Designing a minibinder against a MarR family regulator

How can a small protein grip a surface where alanines and leucines lie among glutamates, arginines and short loops? Nonpolar patches need a close fit, while charged groups and exposed backbone need partners to replace the water they lose. This was the problem posed by a site on a MarR family transcriptional regulator from Alphaproteobacteria.

The target sequence was: MSFDLDRFLPYRLSVAAARLSRRFAALYEAEAGLSTPEWRVLAHLAHSGAVSVRDITARVHLDKSMVSRAASRLQEAGLVRKSGNAADRRLVALELTPAGRALMARLGRIAEAFQADLLAELGPEAEALDRALAKIDQRENRD

The starting minibinder, 92 residues long, was: STEEKRELLEFMKAYDEKLKEKLKMFREAMEMFRRLYDANSGNSGDGGEYIKELLEFIEEFYEKLVVERAVFRIKMRRFEEKLEEEEEEEDQ

In silico complex, binder last:
Amino acid sequence: MSFDLDRFLPYRLSVAAARLSRRFAALYEAEAGLSTPEWRVLAHLAHSGAVSVRDITARVHLDKSMVSRAASRLQEAGLVRKSGNAADRRLVALELTPAGRALMARLGRIAEAFQADLLAELGPEAEALDRALAKIDQRENRD
Amino acid sequence: STEEKRELLEFMKAYDEKLKEKLKMFREAMEMFRRLYDANSGNSGDGGEYIKELLEFIEEFYEKLVVERAVFRIKMRRFEEKLEEEEEEEDQ
Repeated sequence: MSFDLDRFLPYRLSVAAARLSRRFAALYEAEAGLSTPEWRVLAHLAHSGAVSVRDITARVHLDKSMVSRAASRLQEAGLVRKSGNAADRRLVALELTPAGRALMARLGRIAEAFQADLLAELGPEAEALDRALAKIDQRENRD
Repeated sequence: STEEKRELLEFMKAYDEKLKEKLKMFREAMEMFRRLYDANSGNSGDGGEYIKELLEFIEEFYEKLVVERAVFRIKMRRFEEKLEEEEEEEDQ
């Protein structure tokens, strides 16, 4: 039997993730006008707190120029600010402003509703999917 | 026309400046009320509970205004980017 890309699990998961990401992106685009890079920066800062641009770039799977541009736009909107050591500019971090935290609380509720709808669509398979993803994560952590 | 869209953008920028000033006034008033509440122990019976509820309403309302301004600024930036593209096409 020849190789079947449509059944190759890494490819299949990638396509499924992209479809789910597009569905959710429509929601934050409608709610706040956010681009995907802007959403990823905001969401990471909400999760991790104040972090450097370097750390964000590594964690959100965007190149440095995309992160920098998204951060600049978010800063202009008043959602993100720079903080850091005045004596060493290399220690500059990004963090959410109070407005950024409040917007992420709003988007968090939208994300929770999206998640609830998705789990209902999956029905009984949702728990099995979660276990399968956890196994993949555990394998990567040991290697 | 692009000239009409440019006028709309200038209105949006002027509106944002007024909103910024109004939010500053609101925040300063809110902080003053918080200080007055704290100075009076915040526990002076039914009167103290009423003031606490009003302060919580004001603080919630302020948060909503700040978020809506941030969303407005994002959408204004998108409108500006689209207008700049249209103006470049006209200059060619």

All structures and outcomes here were computed, with changes in binding taken from a prediction of each interface rather than from measurement.

The binder presented its second helix to the site. Its V66, V67, A70, V71 and I74 lay against nonpolar parts of the target, while its E68, R73, R77, R78 and E81 made polar contacts. Each candidate was compared with the parent sequence, meaning the best design up to that point. Mutations always refer to the binder.

The first candidate carried R77D, and its predicted effect was neutral. The arginine had formed a salt bridge with target E76 while sitting near the like charge of target R73. Aspartate faced a like charge in E76 instead, and binder R73 took over the salt bridge, giving up a backbone hydrogen bond. These changes may have cancelled, and the parent sequence stayed.

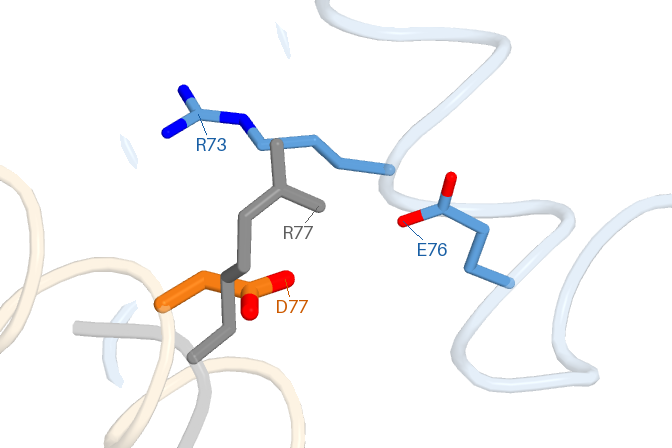
R77D beside target R73 and E76, with the old side chain gray, the new one orange and target residues blue. Throughout, dashed lines are the polar contacts of just the one model drawn; the text goes by what most predictions agree on, which may be fewer bonds.

With I74H, the design was predicted to bind worse. Isoleucine had rested against target G33 and A77, whereas the histidine variant could not be placed reliably on the target. A rigid, polar ring probably suited this nonpolar spot poorly.

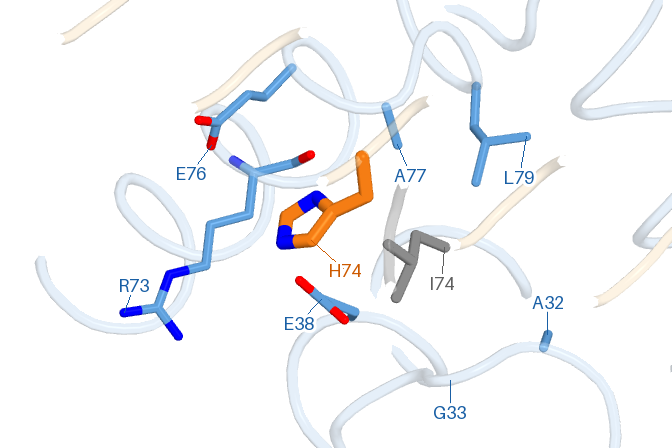
I74H among target residues including G33, A77 and L79.

R78Y was disfavored by the calculation. Arginine had lain against target G33 and hydrogen-bonded to its backbone. No dependable binding mode emerged with tyrosine, which may have been unable to reach the loop in the same way.

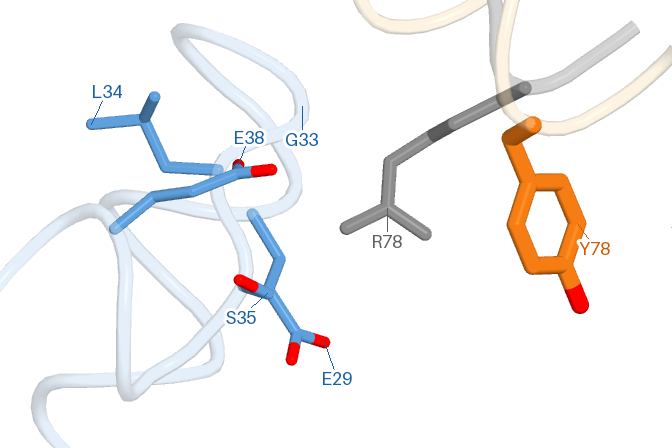
R78Y near target G33, L34, S35 and E38.

For E68D+A70N+R77H+E81D, the predicted effect was strongly negative, and the binder's position became uncertain. The mutations shortened the acids that had paired with target R106 and R73, removed the arginine that had paired with target E76, and put a polar amide where alanine had met target L79. No single one could be blamed.

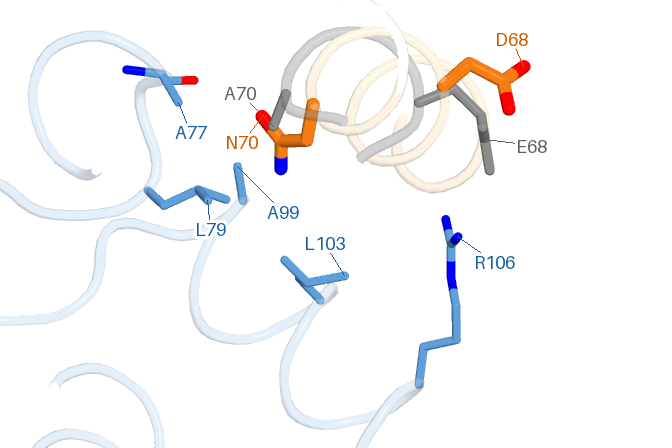
A70N and E68D laid onto the earlier design's pose, near target L79, L103 and R106.

E63V+V67A+R73Q+E81Q was predicted to bind about as well as the parent sequence, which was retained. Binder V63 reached target P98, and binder A67 met target A99 in place of A102 and L103. The glutamines gave up the hydrogen bond to the backbone of target E76 and the salt bridge to target R73. Those polar links seemed dispensable, unless the new nonpolar contacts had compensated.

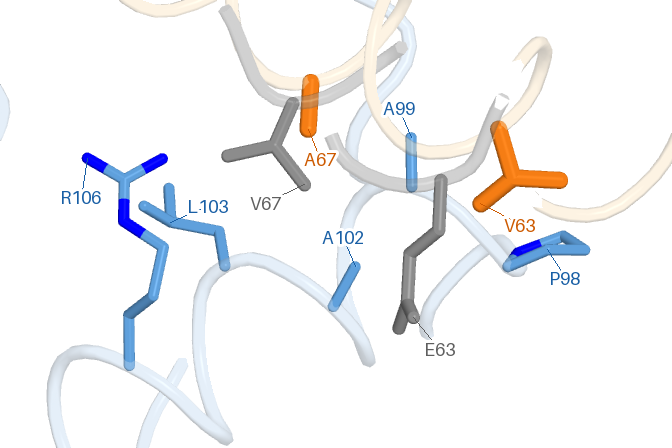
V67A and E63V facing target P98, A99, A102 and L103.

The calculation disfavored V67I+E68I+R78Y+E81Q and produced no trustworthy arrangement of the complex. The set enlarged the side chain facing target A102 and L103 and removed the acids that had paired with target R106 and R73. It also included R78Y, which had been harmful alone and might have been sufficient here.

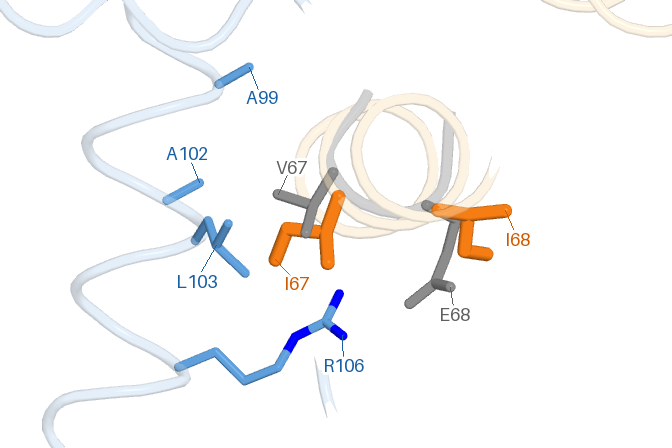
V67I and E68I laid onto the earlier design's pose, near target A102, L103 and R106.

A70Y was predicted to bind much worse. The alanine methyl group had sat against target L79, and with tyrosine the docking became unreliable. The likely cause was a lack of room, since a large ring at a point of close approach would hold the surfaces apart.

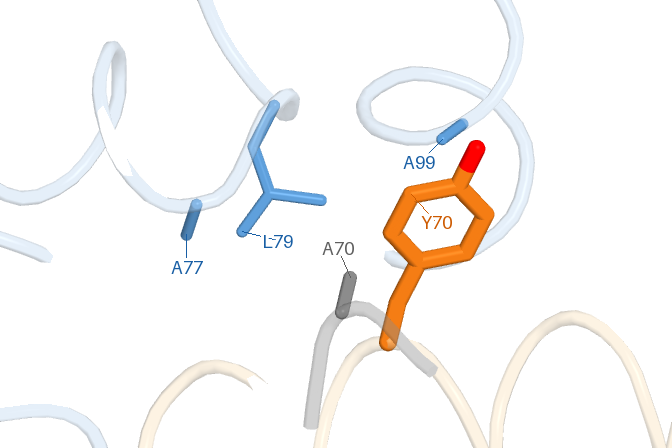
A70Y with target A77, L79 and A99.

The predicted effect of V66F was negative. Valine had touched target A99, but the phenylalanine variant had no well-defined position on the target. Both side chains are hydrophobic, so size or shape was the more plausible problem.

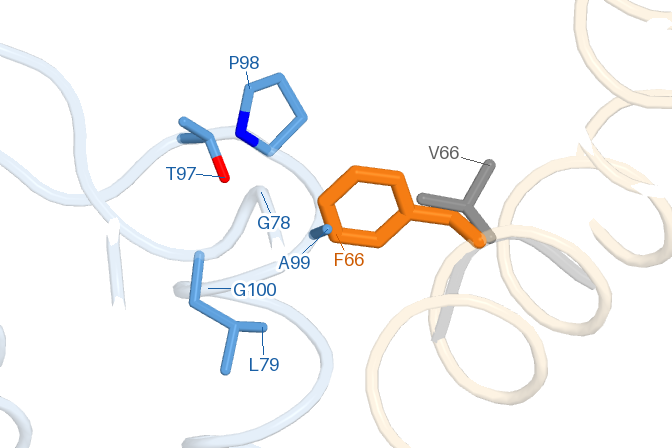
V66F laid onto the earlier design's pose, near target L79, P98 and A99.

K75N was disfavored as well, leaving the complex poorly defined. Lysine had only grazed target A30 through G33, so its contacts did not readily explain the result. Its length or positive charge may have mattered, or asparagine may have weakened the binder's helix.

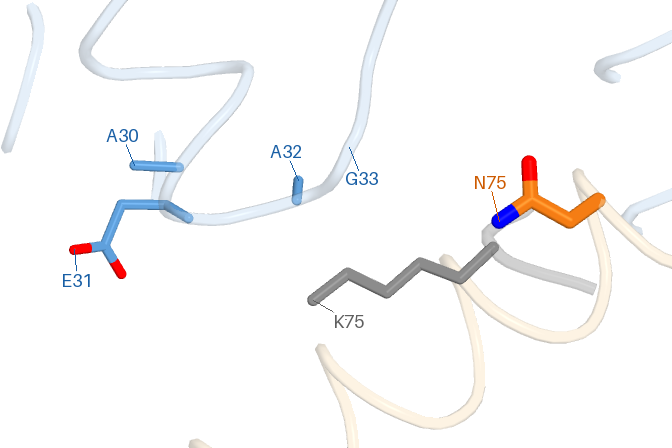
K75N alongside target A30, E31, A32 and G33.

The candidate I74M+R78S+E81D was predicted to bind worse, and no reliable model of its interface was obtained. It altered the side chains lying on target G33 and shortened the partner of target R73. Serine probably could not reach the backbone as arginine had, but the mutations could not be separated.

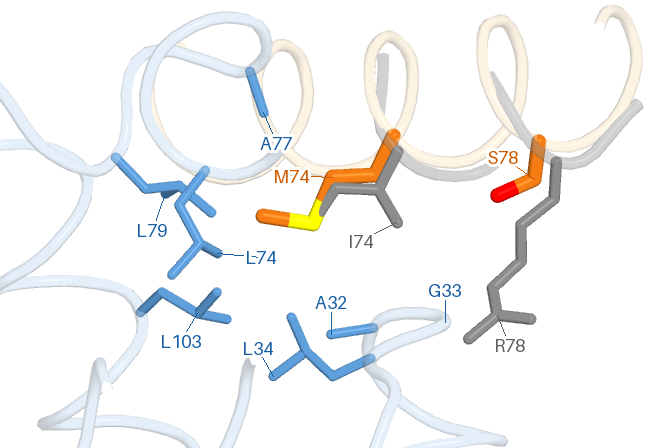
I74M and R78S laid onto the earlier design's pose, near target G33, L34 and A77.

V71I was favored by the calculation and became the parent sequence. Isoleucine lay against target A32 just as valine had, while binder V66 lost its contact with target A99. With no new partner to account for the gain, one reading was that the extra carbon filled the space beside A32 more completely.

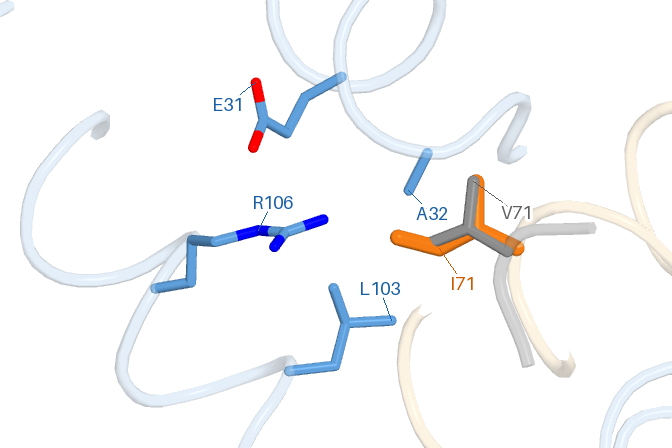
V71I near target E31, A32, L103 and R106.

R73K made essentially no difference to predicted binding and was not kept. Like arginine, lysine hydrogen-bonded to the backbone of target E76 and leaned on target A77, so either long, basic side chain appeared able to serve.

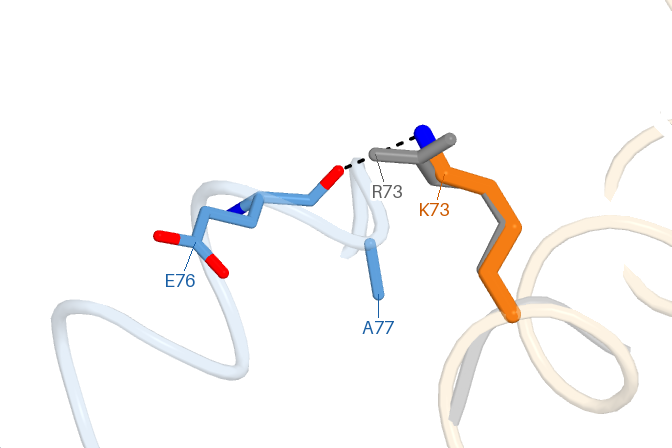
R73K against target E76 and A77.

R73Y+I74S+K75N+R77D was strongly disfavored, with no credible placement of the binder. It replaced the hydrogen-bond donor to target E76, swapped the nonpolar contact with target G33 and A77 for a small polar group, and repeated the harmful K75N. R77D had been neutral alone, so suspicion fell mainly on the others.

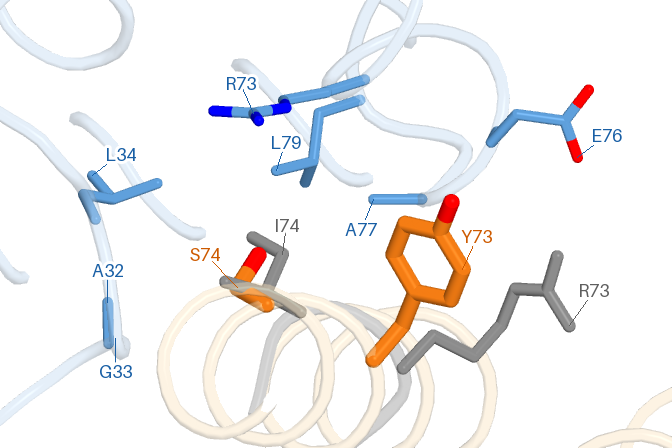
I74S and R73Y near target G33, E76 and A77.

The calculation was indifferent to R77Y, and the parent sequence stood. In this background the arginine had sat near the like charge of target R73 without a salt bridge. Tyrosine removed that proximity and rested on target E76, evidently to little net effect.

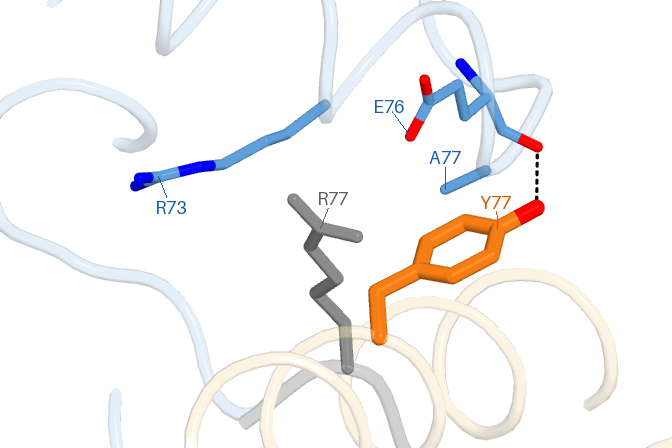
R77Y beside target R73, E76 and A77.

For K75R the predicted effect was positive, and it joined V71I in the parent sequence. Lysine had by now settled against target G33. Arginine preserved that contact and added hydrogen bonds to the backbone of target E29 and A30. Carbonyl groups near the end of a helix often lack partners, and a far-reaching guanidinium group is well suited to them. Asparagine's short reach was consistent with the same explanation.

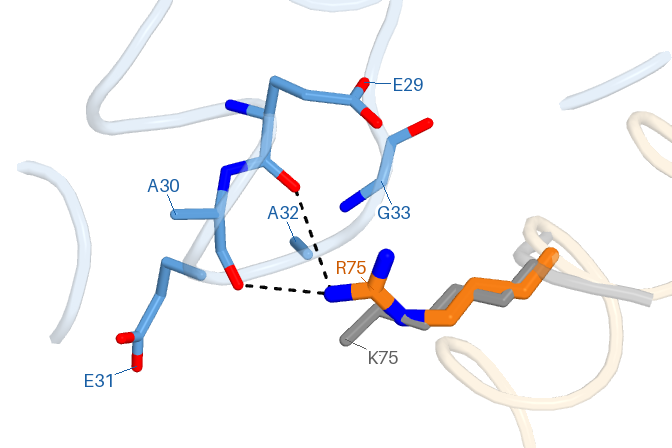
K75R beside the target stretch from E29 to G33.

R77Y was then tried in this new background, where its predicted effect was again neutral. Here the arginine did have a salt bridge with target E76, which tyrosine exchanged for simple contact with that residue. The salt bridge may have been worth little so close to target R73, and the mutation was not adopted.

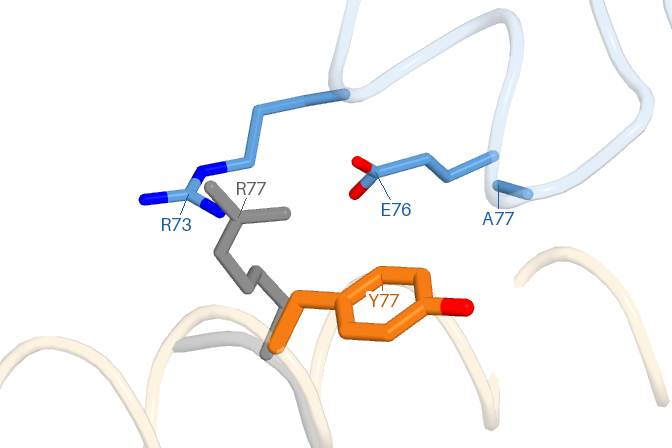
R77Y with target R73, E76 and A77.

E63V+R77F+E81D was predicted to bind better and became the parent sequence. Phenylalanine spread across target R73, E76 and A77, replacing mixed attraction and repulsion with a broad nonpolar contact. Binder D81 formed salt bridges with target R69 and R73, where glutamate had reached only R73. Binder V63 merely brushed target P98, A99 and A102, and binder V66 regained target A99. The ring and the aspartate were plausible contributors, but neither was tested alone.

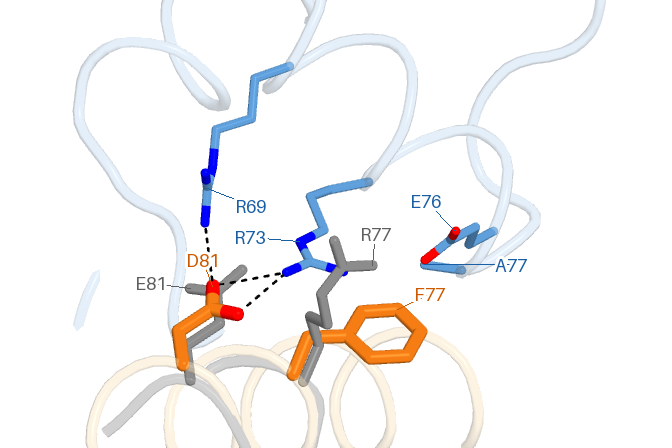
R77F and E81D facing target R69, R73, E76 and A77.

The calculation favored F26I+V66A+I74M+F77Y, and all of these mutations were carried forward. Methionine kept the contact with target G33 and traded target A77 for L34. Tyrosine stayed against target R73 and hydrogen-bonded to target E76. Binder A66 scarcely reached target A99, and position 26, in the binder's first helix, had no stable target contact before or after.

Elsewhere, binder V63 settled on target P98, and binder R69 gained hydrogen bonds to the backbone of target E76 and A77. Binder R73 lost its backbone hydrogen bond, and binder R75 moved off target G33. The credit belonged to the whole set, although it showed that I74M, seen earlier in a disfavored combination, could be accommodated.

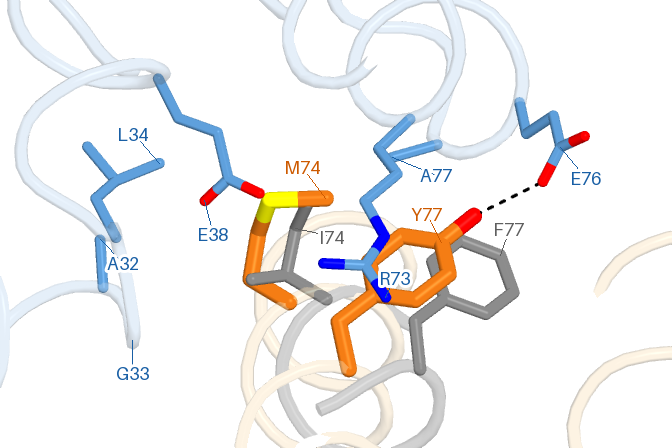
I74M and F77Y near target G33, L34, R73 and E76.

A70L+R73K+Y77F+R78F was predicted to bind far worse, and the complex could no longer be modelled with assurance. Lysine at 73 and phenylalanine at 77 had been tolerated before, which pointed toward the other mutations. Leucine probably crowded target A77 and L79, where alanine had fitted. Phenylalanine at 78 could supply neither arginine's hydrogen bond to target G33 nor the salt bridge it had by then formed with target E38.

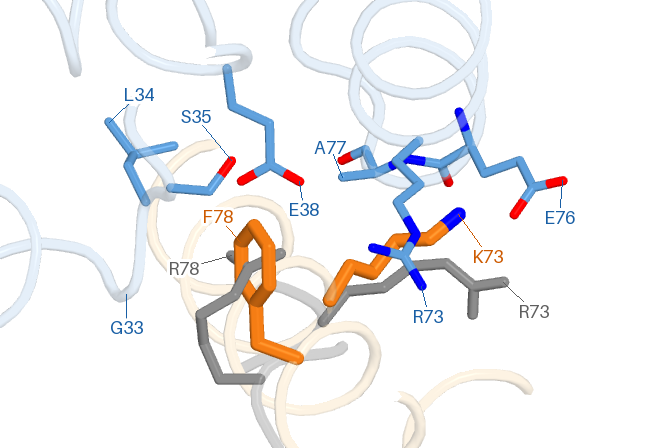
R78F and R73K laid onto the earlier design's pose, near target G33, E38, E76 and A77.

The best design overall therefore carried F26I+E63V+V66A+V71I+I74M+K75R+R77Y+E81D. It had a confidently modelled interface and was predicted to bind far better than the starting design.

Its sequence was: STEEKRELLEFMKAYDEKLKEKLKMIREAMEMFRRLYDANSGNSGDGGEYIKELLEFIEEFYVKLAVERAIFRMRMYRFEDKLEEEEEEEDQ

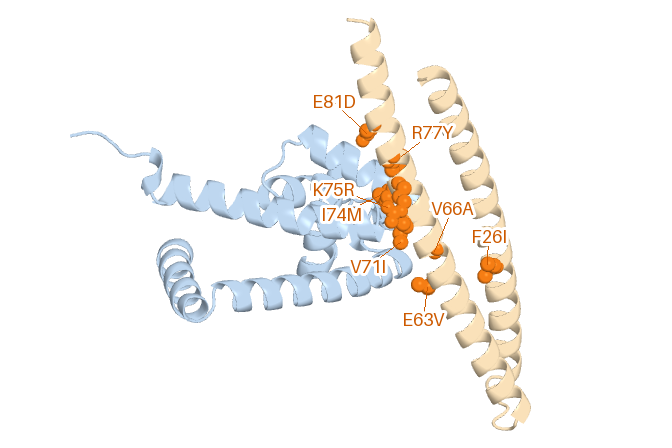
The final complex, with the target pale blue, the binder pale orange and side chains that differ from the start as orange spheres.

Taken together, the predictions favored a helix with a closely fitted nonpolar face. On the binder, this meant alanine at 70 against target A77 and L79, isoleucine at 71 against target A32, and isoleucine or methionine at 74 against the target's G33 loop. Small nonpolar residues at binder positions 63, 66 and 67 suited the stretch from target P98 to L103.

Around that face, the predictions favored arginines at binder positions 75 and 78, donating hydrogen bonds to the target backbone between A30 and G33. The best design also paired binder E68 with target R106 and binder D81 with target R69 and R73, though neither pairing was tested in isolation. Binder positions 73 and 77 were more forgiving, with an aromatic ring at 77 present in the best combinations. The changes to avoid, according to the calculations, were a bulky ring at binder position 66, anything larger than alanine at 70, a polar residue at 74, a short side chain such as asparagine at 75, and loss of the arginine at 78.